# Mutating a minibinder against a WYL domain-containing protein

The target was a WYL domain-containing protein from Paenibacillus, possibly a single domain of it. Its binding site lay mostly on strands, where a patch of isoleucines bordered polar and acidic side chains.

Target sequence: MIQNYIGRTVQIIYNDRNRKISIRTIEVRAVRDSKVKAFCLDANAPRTFNIEQIIDVELVKQRAG

Starting binder, a helical design of 92 residues: ELSQKERVKIIFRRLMRAAYRALKAAGVIKSDEELKREFKRLIDENEKKGPSKESVAKGLALARLAMKVLSPEERKKFEELVEAFKEAFENQ

Modelled complex:
């Protein structure tokens, strides 16, 4: 349920085509039409991810600051 | 840039946490404290030095147990995570 993480920073395991697995840290901005709009911290750029290709989602632990 | 060893560690941890959650939701862990301790040992070892071959075998056995209690939809995603781990571990 990635939509529960809107506004949060999560690490996803993402299944690209050809069985390439990527691990991405993203700030979730919106969830619409089976897609996740996010800012990808690894790429330092906006990215769109397909929900069906998101294998796993984990909240990134942040220090209180 | 993550090394292949770090990728294996991350995916194994995620797999173990997913298996733990599945077994906890089904009530298996609440009624079996030994399973809870075994998951903790696997996760702690993995965080320190990654999974040994023995830990991988134990972790995959726990994953198979978790699959028995998952819904068909949850099992599909869980199986993808198992396969992602196997490929990462075999390719390091």
């Amino acid at each position: 349920m990635i939509q529960n993480y809107i506004g949060r920073t999560v690490q996803i395991i993402y299944n690209d085509r050809n069985r390439k697995i990527s691990i991405r840290t993203i700030e979730v901005r919106a969830v619409r039409d089976s897609k996740v709009k996010a800012f990808c911290l690894d790429a330092n750029a906006p990215r769109t991810f397909n929900i069906e290709q998101i294998i796993d989602v984990e909240l990134v632990k942040q220090r209180a600051g | 840039e993550l090394s292949q060893k770090e990728r294996v560690k991350i995916i194994f941890r995620r797999l173990m946490r997913a298996a733990y959650r599945a077994l906890k939701a089904a009530g298996v862990i609440k009624s079996d404290e030994e399973l809870k301790r075994e998951f903790k040992r696997l996760i702690d070892e993995n965080e320190k030095k990654g999974p040994s071959k023995e830990s991988v075998a134990k972790g995959l056995a726990l994953a198979r147990l978790a699959m028995k209690v998952l819904s068909p939809e949850e099992r599909k995603k869980f199986e993808e995570l198992v396969e992602a781990f196997k490929e990462a571990f075999e390719n390091q």

All structures and binding effects here were computed predictions, not laboratory measurements.

The binder's L2, I10 and I11 rested against target I23, while R13, R14 and R17 on its first helix paired with the target's acidic D56 or E58. On its fourth helix, E80 and L81 met target I55, and A84 met target I21. Each step mutated the incumbent, the best design so far, and was compared with it.

## Step 1: R to G at position 7, K to D at position 77

This pair ranked far worse and was dropped. Binder R7 had hydrogen-bonded to the backbone of target I21, and binder K77 to that of target I51, E52 and I54. The variant could not be placed reliably. Neither replacement offered a side-chain hydrogen-bond donor, so either could have been responsible.

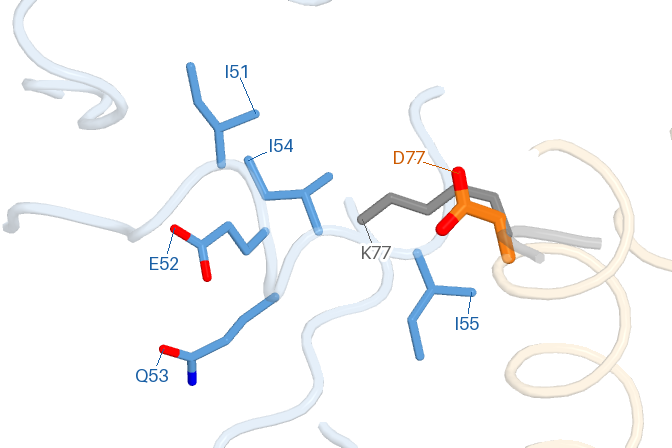
K to D at position 77 near target I51, E52 and I54, with the old side chain gray, the new one orange and target residues blue. These views use one predicted model apiece and draw its polar contacts as dashes; some don't hold up in repeat predictions, and the text doesn't count them.

## Step 2: L to N at position 81

Asparagine made a far poorer predicted binder. The leucine had leaned on target I55, and without it no dependable pose emerged. A polar amide probably suited that greasy surface badly.

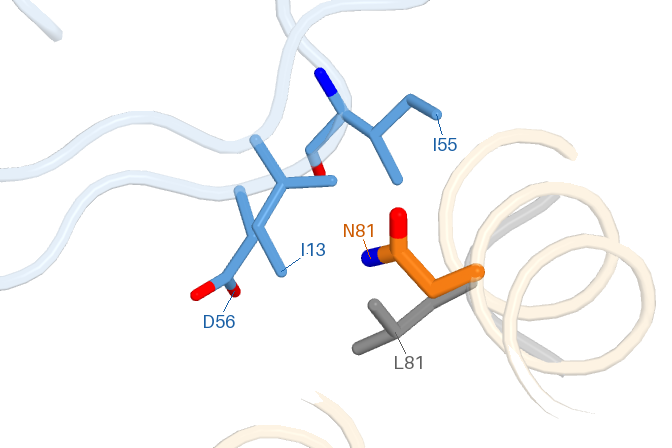
L to N at position 81, overlaid on the earlier pose, with target I13, I55 and D56.

## Step 3: R to N at position 14

The mutation was computed to be strongly unfavorable. Arginine had hydrogen-bonded to target Q11 and D56, formed a salt bridge with D56 and lain against I13 and E58. The variant's placement was uncertain, but asparagine was plausibly too short to span this cluster.

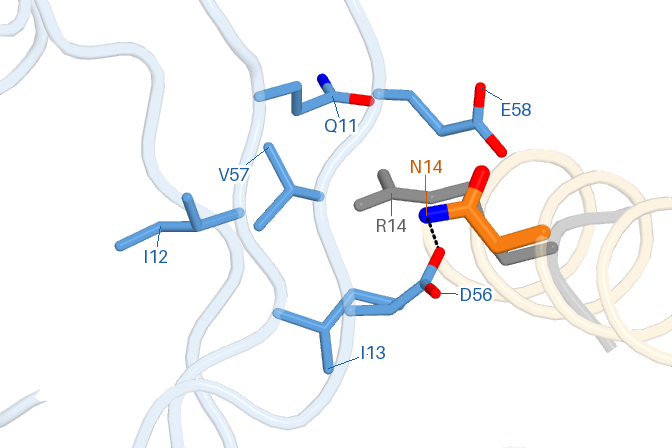
R to N at position 14, with target Q11, I13, D56 and E58.

## Step 4: L to M at position 81

Methionine came out behind in the prediction. It kept leucine's contact with target I55 and added I13 and D56, while binder K77 gained contact with target I55 but lost its bond to the E52 backbone. Touching more residues did not help, perhaps because a flexible chain costs more to immobilize.

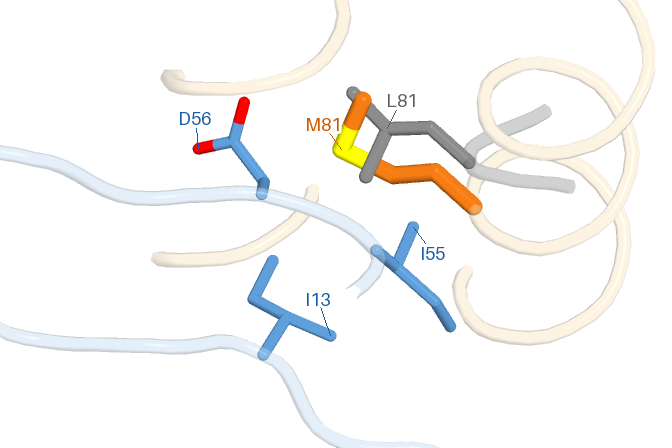
L to M at position 81, beside target I13, I55 and D56.

## Step 5: R to E at position 64

This charge reversal ranked better and was carried forward. Neither side chain, on the binder's third helix, made lasting contact with the target, so the contacts did not explain the gain.

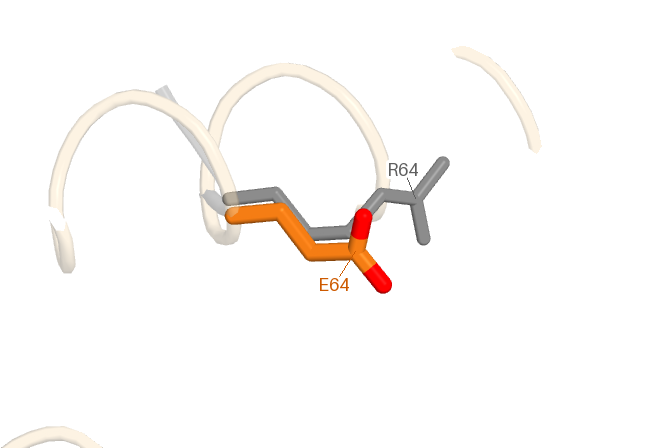
R to E at position 64, with no target residue near enough to draw.

## Step 6: K to R at position 77, E to R at position 87

Together these were predicted to destabilize the complex. Binder K77 had bonded to the backbone of target I51 and I54, whereas arginine only grazed I55. Binder E87 had brushed target R19, and its replacement pressed a positive charge against that arginine. Lost bonds, repulsion or both may have mattered.

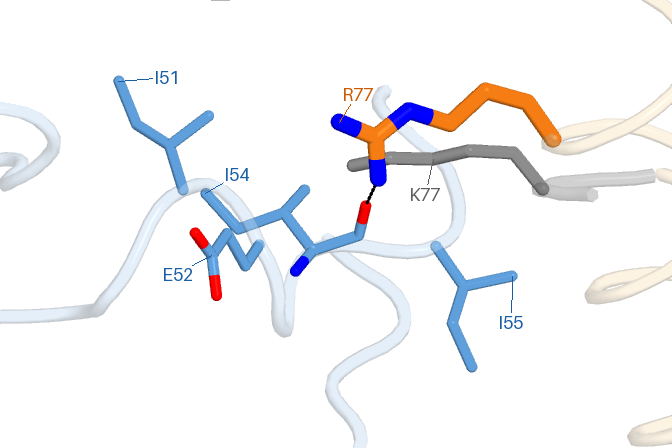
K to R at position 77, with target I51, E52, I54 and I55.

## Step 7: I to L at position 11

The swap ranked about level, so the incumbent stayed. Isoleucine in that design touched target I13, and leucine touched both I13 and I23. This hydrophobic patch seemed to accept either isomer.

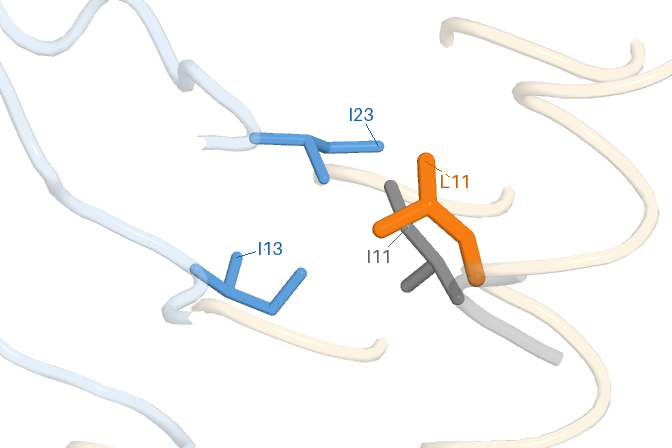
I to L at position 11, beside target I13 and I23.

## Step 8: K to D at position 77, L to F at position 81

The double mutant came out far behind in the prediction. Lysine's bonds to target I51 and I54 and leucine's contact with target I55 gave way to an uncertain pose. Aspartate may have repelled backbone oxygens, or phenylalanine may have been too bulky.

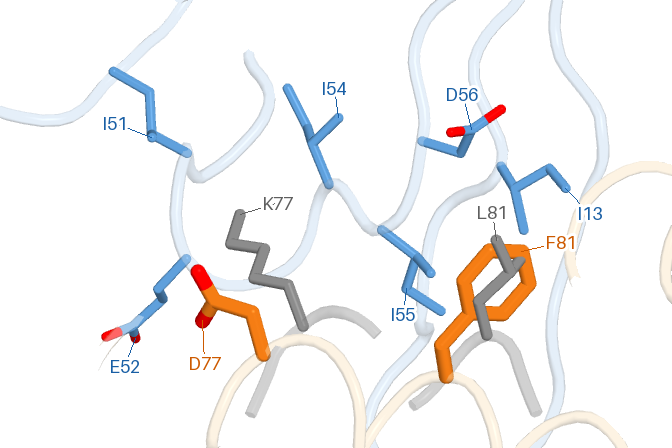
K to D at position 77 and L to F at position 81, with target I13, I51, I54 and I55.

## Step 9: R to N at position 14

Repeated with binder E64 present, this mutation ranked worse. Asparagine still touched target I13 and D56 but lacked arginine's hydrogen bonds and salt bridges. New contacts elsewhere, including a salt bridge from binder R21 to target D56, apparently did not compensate.

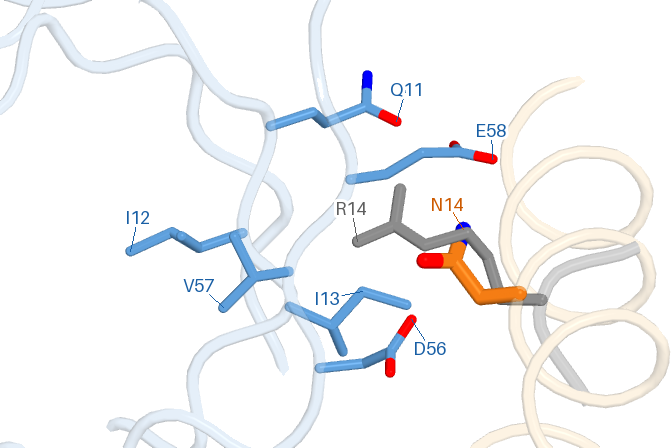
R to N at position 14, facing target Q11, I13, D56 and E58.

## Step 10: E to Q at position 80

The mutation was computed to be roughly neutral and was not kept. Both side chains lay against target I55, and binder L81 additionally reached target D56. The charge here seemed to matter little.

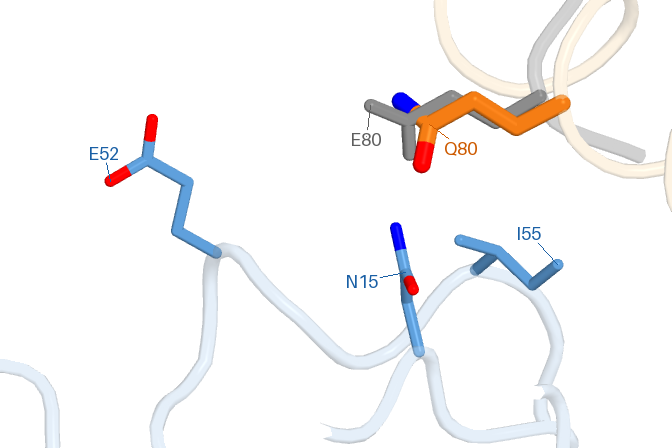
E to Q at position 80, with target N15, E52 and I55.

## Step 11: S to E at position 31

The ranking hardly moved, and serine stayed. Neither residue in this binder loop engaged the target consistently.

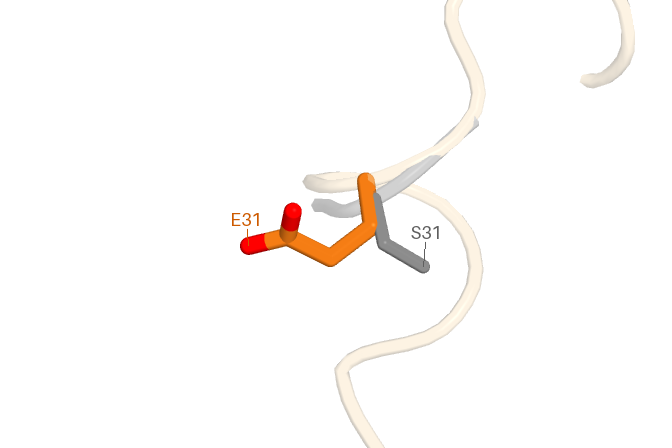
S to E at position 31, with no target residue within drawing range.

## Step 12: L to K at position 81, E to K at position 87

The two lysines were predicted to destabilize the complex severely. No trustworthy pose remained. One put a charge where leucine had covered target I55, and the other reversed a charge near target R19, so both were plausible culprits.

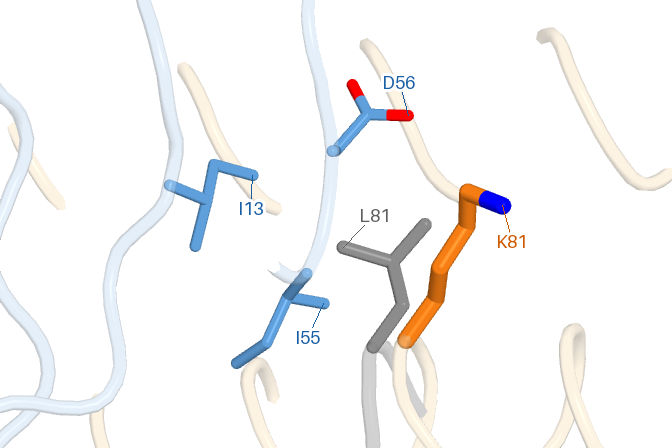
L to K at position 81, with target I13, I55 and D56.

## Step 13: I to L at position 11, Y to E at position 20

This combination was a better predicted binder and became the incumbent. Leucine again added target I23 to its I13 contact, while binder position 20 held no stable contact before or after. Binder R21 gained a salt bridge to target D56, binder R17 lost one to target E58, and binder L81 shifted from target I55 to I13. Since leucine alone had been neutral, the gain likely came from glutamate, indirectly, or from the pairing.

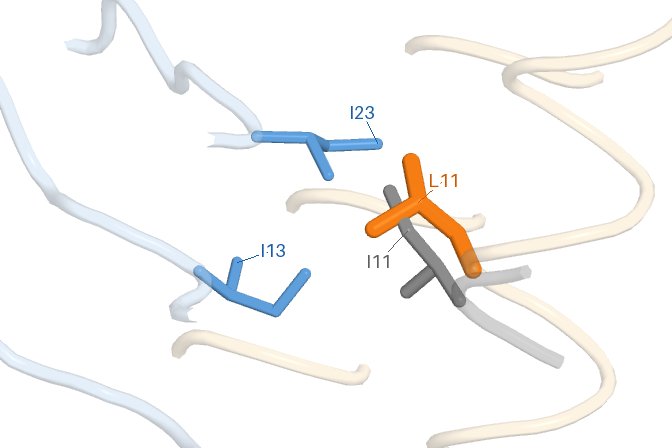
I to L at position 11, facing target I13 and I23.

## Step 14: R to I at position 13, K to R at position 77

The pair was computed to be unfavorable. Isoleucine gave up the salt bridge to target E58, although binder R17 regained one. Arginine at binder position 77 again lacked lysine's backbone bonds and merely skimmed target I54 and I55. The two losses could not be separated.

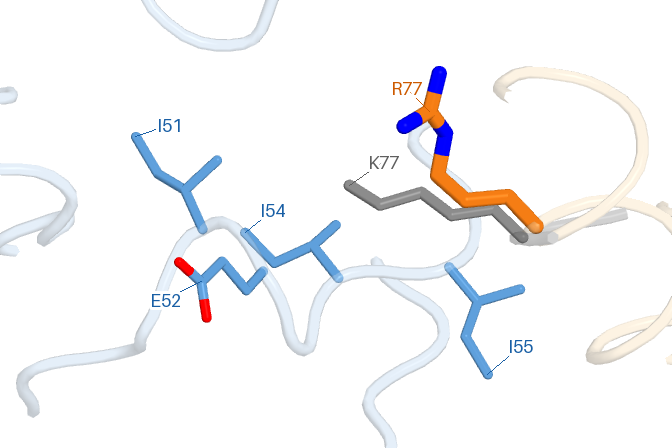
K to R at position 77, near target I51, E52, I54 and I55.

## Step 15: R to L at position 7, L to Y at position 11

This variant ranked much worse. Binder position 7 traded its bond to the target I21 backbone for a faint touch on I23. Tyrosine added target I21 to I13 and I23, but binder L2 and L81 lost their contacts with target I23 and I13, respectively. The missing bond or crowding by the ring could have been the cause.

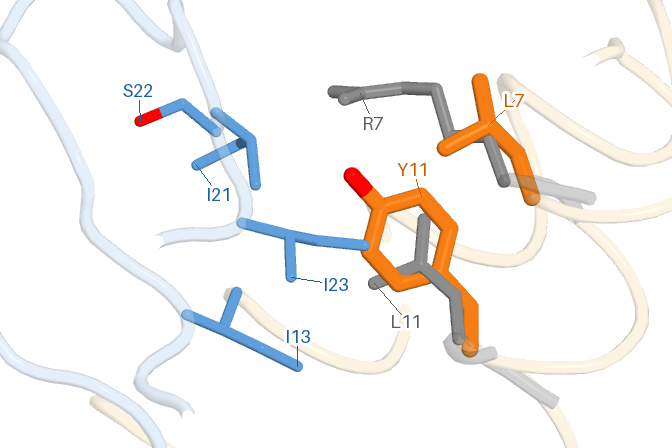
R to L at position 7 and L to Y at position 11, with target I13, I21 and I23.

## Step 16: L to M at position 11

Methionine was a much poorer predicted binder. It kept target I23 but exchanged I13 for I21. The patch may have preferred compact, branched side chains, though this modest shift did not fully explain so large a drop.

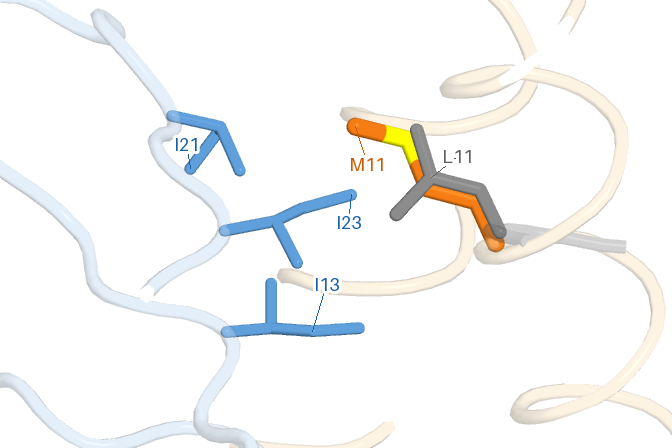
L to M at position 11, with target I13, I21 and I23.

## Step 17: R to D at position 13

Aspartate came out behind in the prediction. The salt bridge to target E58 vanished, and binder R14 lost its bond to the target D56 backbone. An acid was probably a poor neighbor for this acidic edge.

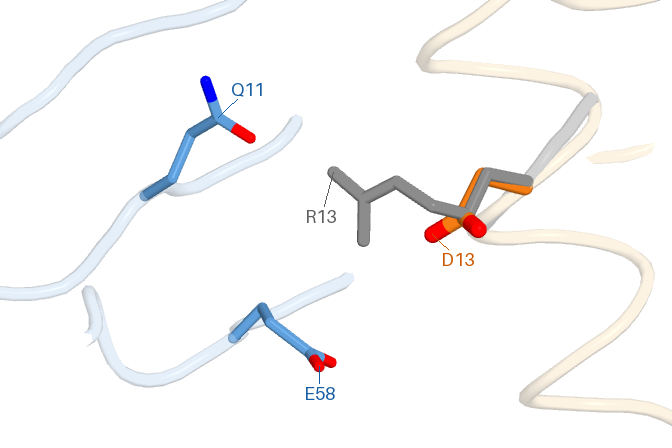
R to D at position 13, with target Q11 and E58.

## Step 18: R to Y at position 13

Tyrosine was computed to be highly unfavorable. It touched and hydrogen-bonded to target E58, but the salt bridge was gone, as was binder R14's bond to the target D56 backbone. Positive charge seemed important, although the contacts left unclear why tyrosine fared worse than aspartate.

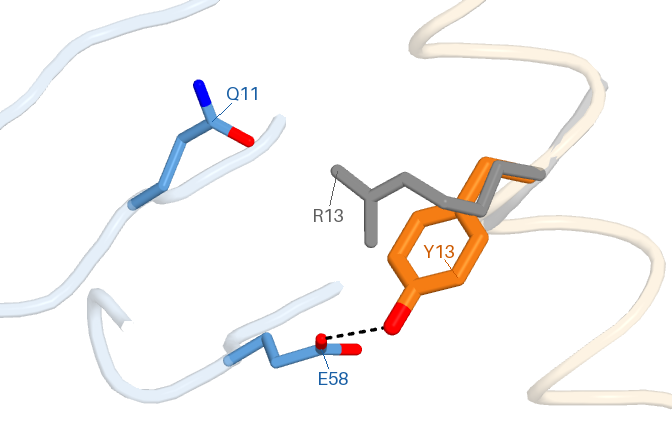
R to Y at position 13, beside target Q11 and E58.

## Step 19: R to H at position 14

Histidine was predicted to stabilize the complex and was kept. It gave up arginine's backbone bonds and salt bridge to target D56, but hydrogen-bonded to the side chains of target Q11, D56 and E58 while still covering I13. Binder R13 also gained a bond to target Q11. The ring apparently fitted the polar cluster in a way asparagine had not.

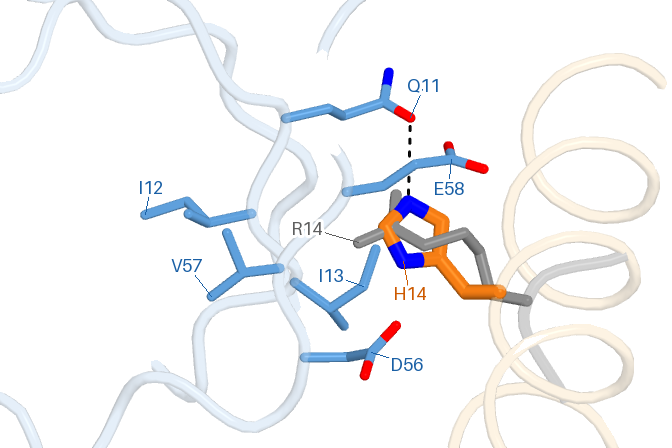
R to H at position 14, with target Q11, I13, D56 and E58.

## The resulting design

The best design came from step 19 and ranked far better than the start, with a confidently predicted interface. It carried I to L at position 11, R to H at position 14, Y to E at position 20 and R to E at position 64.

Final sequence: ELSQKERVKILFRHLMRAAERALKAAGVIKSDEELKREFKRLIDENEKKGPSKESVAKGLALAELAMKVLSPEERKKFEELVEAFKEAFENQ

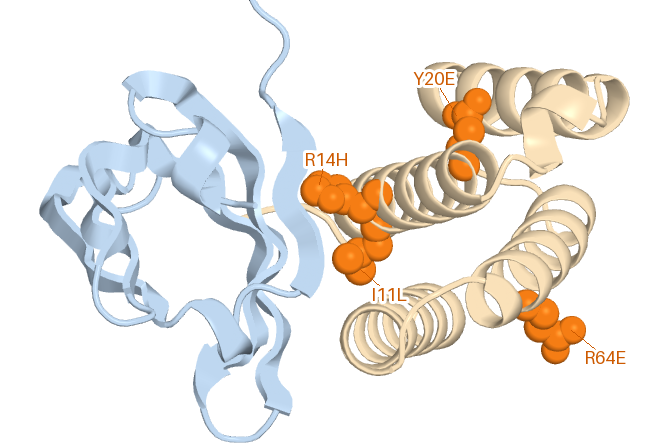
The final complex, with the target pale blue, the binder pale orange and mutated side chains as orange spheres.

## What this target wanted from a binder

Against the target's Q11, D56 and E58, the predictions favored histidine at binder position 14 and arginine at 13, accompanied by salt bridges from binder R17 and R21. Asparagine at 14 and aspartate or tyrosine at 13 were disfavored.

Over the target's isoleucines, they favored branched aliphatic residues: leucine or isoleucine at binder position 11 and leucine at 81. Methionine fell behind at both, as did asparagine at 81. Aromatic rings at either position, and lysine at 81, appeared only in losing pairs.

Binder R7 and K77 bonded to the target backbone and seemed worth preserving, and positive charge near target R19 seemed worth avoiding, though all that evidence came from double mutants. Away from the interface, glutamate accompanied predicted gains at binder positions 20 and 64 but not at 31, so added negative charge was no general recipe.